# Editing a minibinder against a Paenibacillus LytTR-type protein

The target is an HTH LytTR-type domain-containing protein from Paenibacillus, possibly a single domain of it. The site consists mostly of strands and loops, with exposed hydrophobic side chains among charged ones.

Target sequence: MELLGVRVENGKPVGDFDTFSIDDLYFAEAFRPKANHILPLFHTRKGTFTVLTTLDEHYEAFKKYECIKLLDSSVFANIENIEYAKQDGRGAIVYFKDYPKPVYVSRDKKKYIRHLMTKSLL

The binder is a helical protein of 86 residues.

Starting sequence: MSSEKLVKSAIKIIKKDPKKGSDKIVKMLERFVENIEIQFPDDSEALLKIIENAIEKLLNKYSKYFTEKGLKRLEKLKEEAEKLLQ

In silico complex, binder last:
């Protein structure tokens, strides 16, 4: 599934449009460029993008794909791009392949990344 | 040229989904025009100009990829973008 998005840098749109796919996706999160306006911010291997539709509308379109999971109330991810996960309190933190930003996973969503949990040393 | 990249991206999507791709592109462009001033008021003029130029190129050079209804929607959307610019 290919999407057309506007690139976002430092919280602002830049005059650059590009395509990205579900395979490019690390995660999508809530993005508030203005107060009371919530958009999806897609973190991909091609950069960060928004598509100017609601985050919930995009999750509904994406949830049919087995690799797309809701990890927190406003975050969904492509779990095929997760490298590993670590326990963090009652939840977890996931780390993506070749991407520096981790994502928190709520307690009830750990079932989606259980196979990626690393063993604790000590 | 930013509008040329937008056109190339749109046509790429249409070619990957010949049945639904053109309607998907029209819908995406409509959502951009509808929401860009609300969401990015300080950047909207530059982005709307890029979108307007891309729509014009789609109408003039790539009309074969769209349905008659899709072309009418693109024409209306170009007019809406023009009104938002002045």
């Amino acid at each position: 599934m290919e999407l057309l998005g506007v690139r976002v840098e430092n919280g602002k749109p830049v005059g650059d449009f590009d395509t990205f796919s579900i395979d490019d996706l690390y995660f999508a999160e809530a993005f508030r460029p203005k107060a009371n306006h919530i958009l999806p911010l897609f973190h991909t291997r091609k950069g960060t993008f928004t598509v100017l539709t609601t985050l919930d509308e995009h999750y509904e379109a994406f949830k049919k794909y087995e690799c797309i999971k809701l990890l927190d109330s406003s975050v969904f991810a492509n779990i095929e791009n997760i490298e590993y996960a670590k326990q963090d309190g009652r939840g977890a933190i996931v780390y993506f392949k070749d991407y520096p930003k981790p994502v928190y996973v709520s307690r009830d969503k750990k079932k989606y990344i259980r196979h990626l949990m690393t063993k604790s040393l000590l | 040229m930013s509008s040329e990249k937008l056109v190339k991206s749109a046509i790429k999507i249409i070619k990957k989904d010949p049945k639904k791709g053109s309607d998907k592109i029209v819908k995406m462009l409509e959502r951009f025009v509808e929401n860009i001033e609300i969401q990015f008021p300080d950047d909207s003029e530059a982005l709307l100009k890029i979108i307007e130029n891309a729509i014009e190129k789609l109408l003039n050079k790539y009309s074969k990829y769209f349905t008659e209804k899709g072309l009418k929607r693109l024409e209306k959307l170009k007019e809406e973008a023009e009104k938002l610019l002045q």

All structures and changes in binding here come from computation, and none has been measured.

At the start, binder helix 1 lies against the strands bearing target Glu2, Leu4, Phe17, Asp18 and Thr19. Helix 2 reaches target Leu4, His37 and Leu52, while helix 3 covers target Pro13 and Phe17. Each trial modifies the working design, meaning the best so far, and is compared with it.

## Trial 1: K5Q, K12N, P41L

Computed binding goes down sharply, and no reliable pose emerges. On helix 1, binder Lys5 had formed salt bridges with target Asp16 and Asp18, and binder Lys12 a hydrogen bond with target Thr19. Losing positive charge beside acidic residues may be the cost, though replacing Pro41 could also disturb binder helix 3.

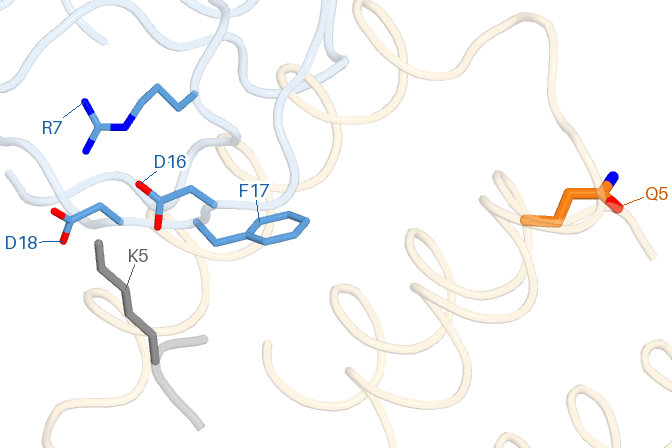
K5Q overlaid on the earlier pose near target Arg7, Asp16 and Asp18, with the old side chain gray, the new one orange and target residues blue. Dashes in these pictures mark polar contacts in a single prediction; the discussion ignores those that don't recur across predictions.

## Trial 2: S9A, M28E, K72E

These edits send computed binding far down, leaving the binder's placement uncertain. Binder Met28, on helix 2, had rested against target Leu4, where a carboxylate would probably be costly to bury. Binder Ser9 only grazed the target and Lys72 had no steady contact, but neither edit is isolated.

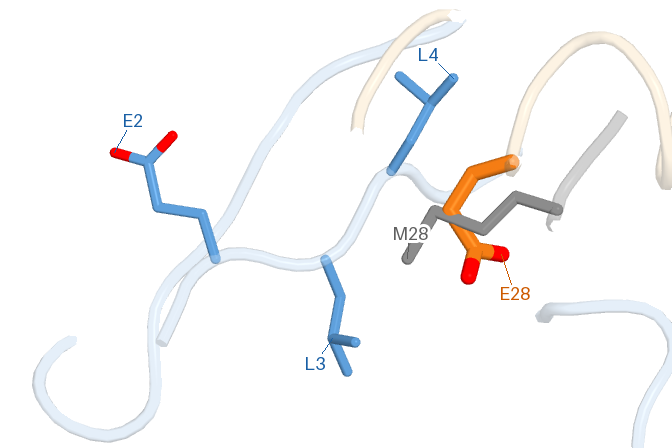
M28E beside target Glu2, Leu3 and Leu4.

## Trial 3: S2R, S9A

Computed binding goes up, and both helix 1 edits enter the working design. Binder Ser2 had hydrogen-bonded to the backbone of target Gly15; arginine lies against that glycine and bonds to the backbone of target Val14. Binder Ala9 settles against target Asp18, and alanine also favors helices. Either edit could be responsible, and S9A now looks an unlikely cause of the previous loss.

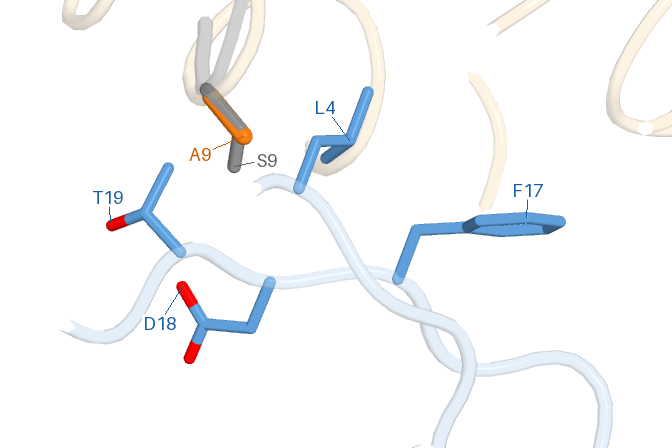
S9A among target Leu4, Phe17, Asp18 and Thr19.

## Trial 4: K5D, A9L, K12Q

Here computed binding goes down steeply, with no dependable pose. K5D puts an acid where lysine paired with target Asp16 and Asp18, so repulsion is likely. Leucine may also overfill the space that binder Ala9 occupies, and K12Q replaces the hydrogen-bond partner of target Thr19.

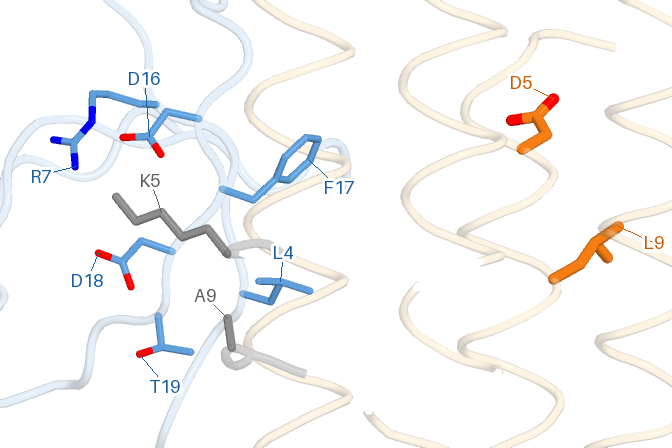
K5D and A9L overlaid on the earlier pose, near target Leu4, Asp16, Asp18 and Thr19.

## Trial 5: R31S, L47A

The pair takes computed binding a long way down, and the complex cannot be modelled confidently. Binder Arg31 had leaned on target Thr53, while binder Leu47, on helix 3, spanned target Pro13 and Phe17. The shorter replacements probably leave these surfaces uncovered.

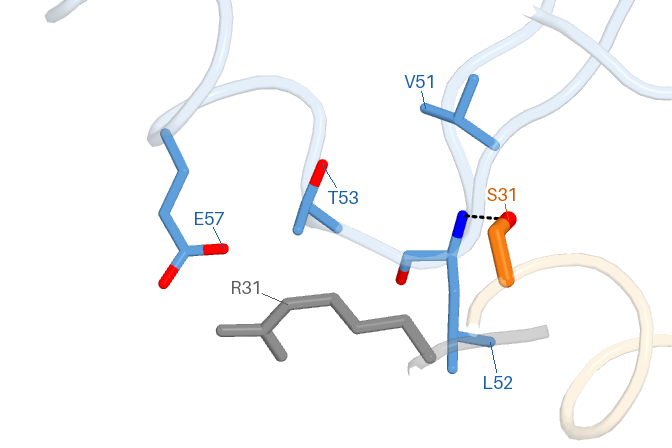
R31S near target Leu52, Thr53 and Glu57.

## Trial 6: K20N, F32Y, Q39I

With these edits computed binding goes up, so all are carried forward. On helix 2, binder Tyr32 keeps the old ring's contacts with target Phe17 and Leu52 but loses Leu4. Binder Ile39 stays on target His37 and trades target Leu39 and Leu52 for Pro33, a plausible partner for a nonpolar side chain.

Nearby, binder Ile38 gains a backbone hydrogen bond to target Lys34, and binder Phe40 reaches target Leu39. Binder position 20 has no steady contact before or after, so the repacking along helix 2 is the likelier explanation.

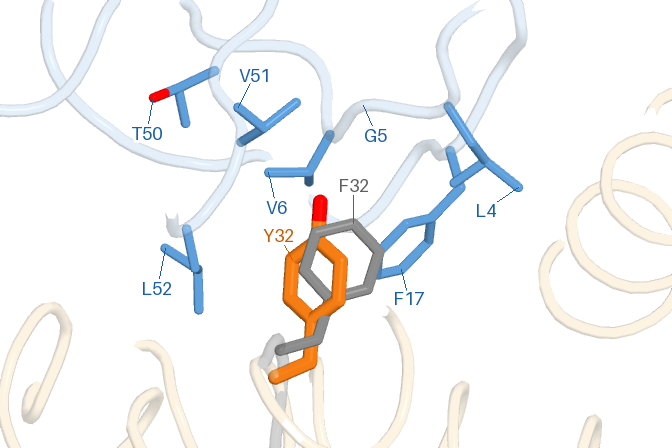
F32Y with target Leu4, Val6, Phe17 and Leu52.

## Trial 7: M28W, F40Y

Computed binding goes down heavily. The binder's loop residue Phe40 had nestled among target Pro13, Phe31, Pro33, Leu39 and Thr50. Tyrosine retains only the prolines, suggesting that its hydroxyl fits this largely nonpolar pocket poorly. Binder Trp28 keeps target Leu4 and adds Leu3, though its bulk may contribute to the loss.

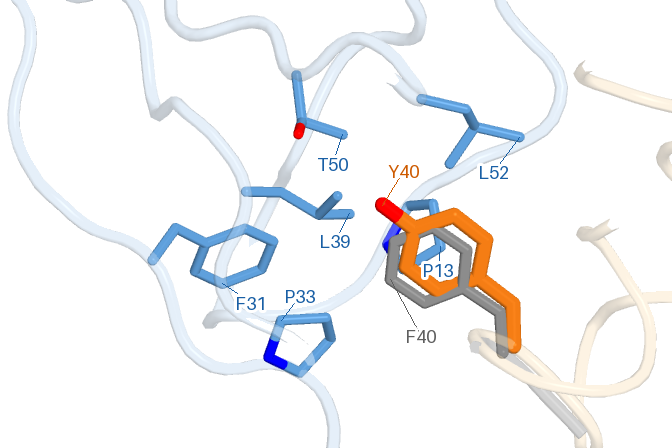
F40Y among target Pro13, Phe31, Pro33 and Leu39.

## Trial 8: K12L, Y32M

This time computed binding goes down. Binder Leu12 touches target Thr19 but cannot reproduce lysine's hydrogen bond to it, or the salt bridge lysine makes with target Glu2 in the working design. Binder Met32 keeps target Phe17 and Leu52 and adds Leu4, so the lost polar contacts seem the likelier cause.

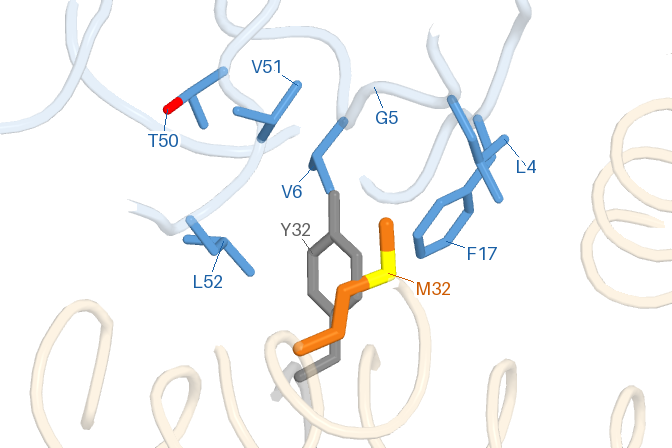
Y32M beside target Leu4, Phe17 and Leu52.

## Trial 9: M28I, I38W

Computed binding holds about level, and the working design stays as it is. Binder Ile28 covers target Leu4 as methionine did. Binder Trp38 keeps the backbone hydrogen bond and adds packing against target Lys34 and His37, while binder Phe40 loses target Leu39. The gains and losses may cancel.

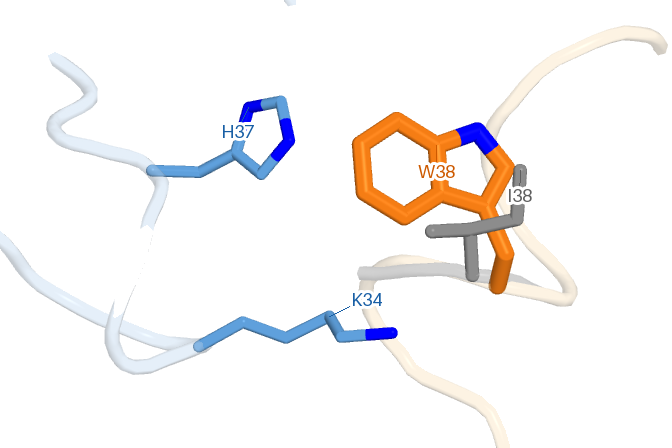
I38W next to target Lys34 and His37.

## Trial 10: L6F, A10G

Together these push computed binding far down. Binder Phe6 meets target Leu4 and Phe17 just as leucine did, but binder Lys12 loses its hydrogen bond to target Thr19. The larger ring may shift helix 1. A10G removes a faint contact with target Leu4, and glycine may loosen the helix.

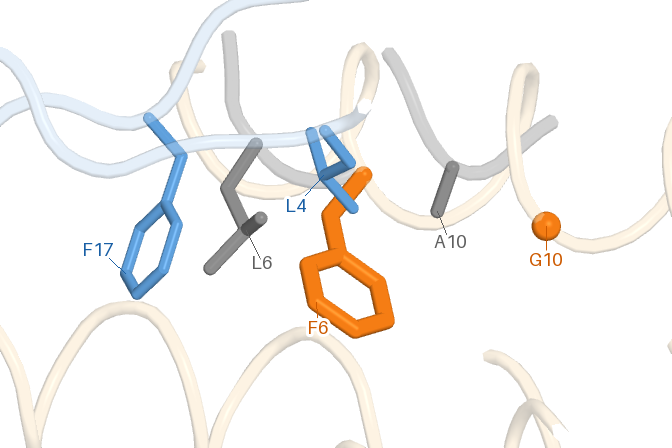
L6F and A10G near target Leu4 and Phe17.

## Trial 11: L6I, K16H

Computed binding goes down by a wide margin. Binder Lys16 had formed a salt bridge with target Glu2, whereas the shorter, mostly neutral histidine finds no steady partner. Binder Ile6 retains target Leu4 and Phe17, but its branching may nudge the helix, since binder Lys5 loses its salt bridge to target Asp16.

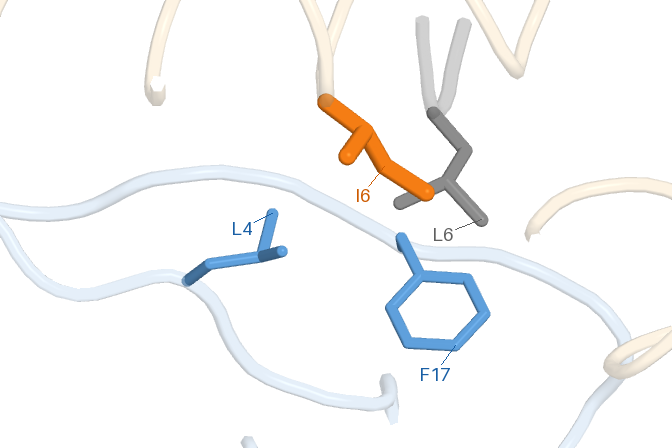
L6I against target Leu4 and Phe17.

## Trial 12: R31K, Y32N

The result is that computed binding goes down. Binder Lys31 preserves the contact with target Thr53. Binder Asn32 still touches target Leu52 but no longer reaches Phe17, suggesting that a small polar amide is a poor substitute for a ring on this hydrophobic patch.

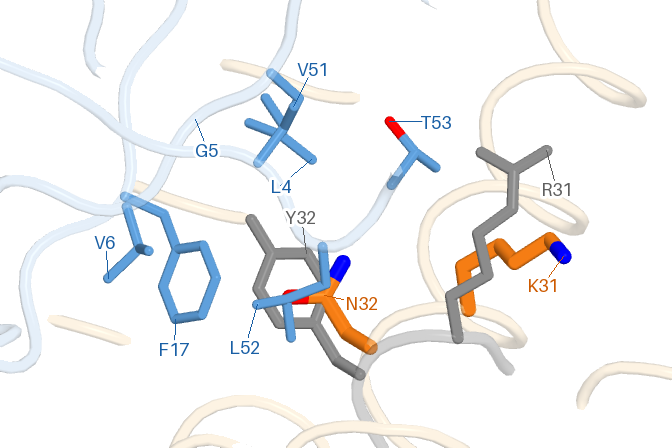
Y32N and R31K with target Phe17, Leu52 and Thr53.

## Trial 13: R31Y, Y32R

Computed binding goes down drastically, and no trustworthy pose remains. Y32R puts a charge where tyrosine covered target Phe17 and Leu52, which is probably unfavorable. R31Y replaces the flexible side chain on target Thr53 with a rigid ring and may share the blame.

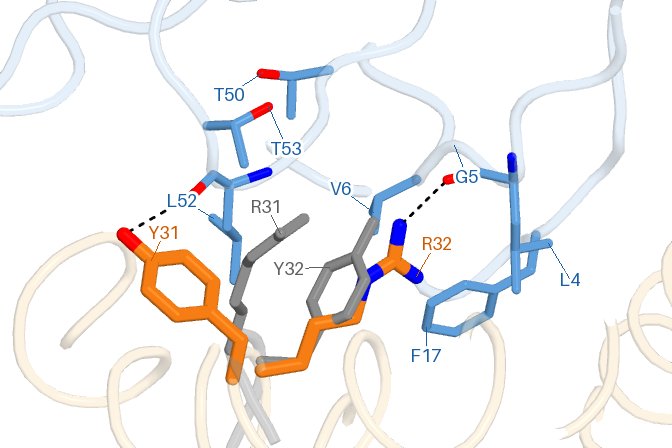
Y32R and R31Y near target Phe17, Leu52 and Thr53.

## Trial 14: F40Q, I51V

These edits drive computed binding sharply down. Binder Gln40 makes no lasting contact with the pocket that phenylalanine filled, and the shorter binder Val51 only brushes target Phe17. Both changes remove hydrophobic packing, which probably explains the loss.

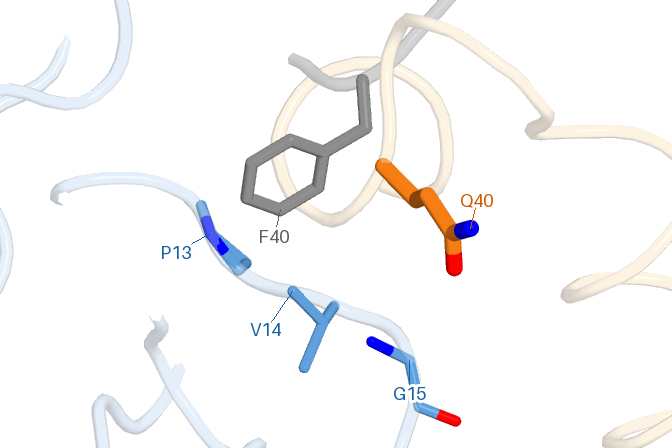
F40Q, with the old binder overlaid on the new pose, near target Pro13, Val14 and Gly15.

## Trial 15: K12Y, I25W, I50V

In this variant computed binding goes down. Binder Tyr12 hydrogen-bonds to target Glu2, but the salt bridge and the bond to target Thr19 are gone. Binder Val50 keeps target Phe17 and loses Gly15, while binder position 25 still only skims target Leu4. The lost contacts could account for the result, as could crowding by tryptophan.

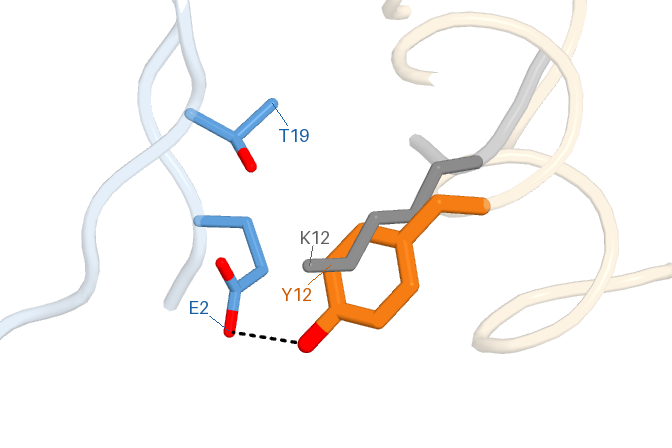
K12Y with target Glu2 and Thr19.

## Trial 16: I38E, D43E

Computed binding goes up, and both edits are kept. Binder Glu38 exchanges the backbone bond to target Lys34 for a hydrogen bond to target His37. Binder Glu43, longer than aspartate, keeps target Pro13 and reaches target Lys12. Elsewhere, binder Arg31 regains a salt bridge with target Glu57, and binder Pro41 meets target Lys34. Acids plausibly suit these lysine-bearing loops, although neither glutamate forms a salt bridge itself.

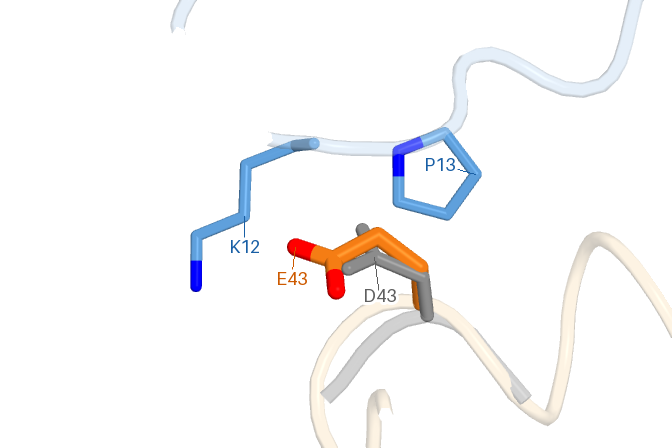
D43E beside target Lys12 and Pro13.

## The final design

The best design overall carries S2R, S9A, K20N, F32Y, I38E, Q39I and D43E. Its computed binding is far above that of the start, and its interface is predicted confidently.

Final sequence: MRSEKLVKAAIKIIKKDPKNGSDKIVKMLERYVENIEEIFPDESEALLKIIENAIEKLLNKYSKYFTEKGLKRLEKLKEEAEKLLQ

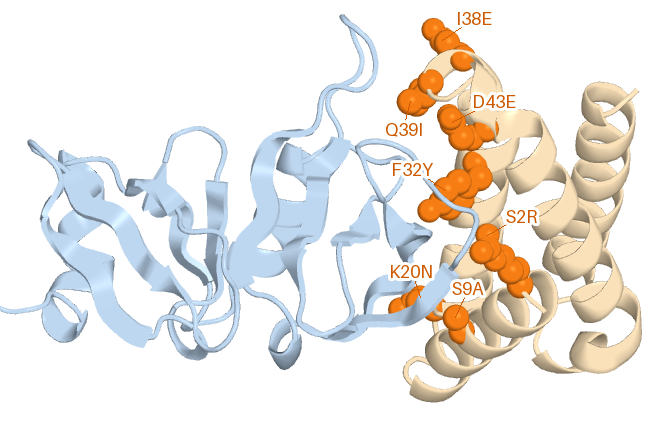
The final complex, with the target pale blue, the binder pale orange and side chains that differ from the start as orange spheres.

## What this target wants

Because the edits came in groups, preferences at single positions are inferences. The predictions favor a closely fitted hydrophobic center: binder Leu6, Ala9, Met28, Leu47, Ile50 and Ile51 over target Leu4 and Phe17, an aromatic ring at binder position 32, and binder Phe40 in the pocket around target Phe31, with binder Ile39 alongside.

Around that center, they favor binder lysines at 5, 12 and 16 facing target Asp16, Asp18 and Glu2. Binder arginines at 2 and 31 and glutamates at 38 and 43 complete the polar rim.

They disfavor charge at binder positions 28 and 32, polar groups at 40, extra bulk at 6 and 9, shorter hydrophobic side chains on helix 3, and replacing the interface lysines of helix 1.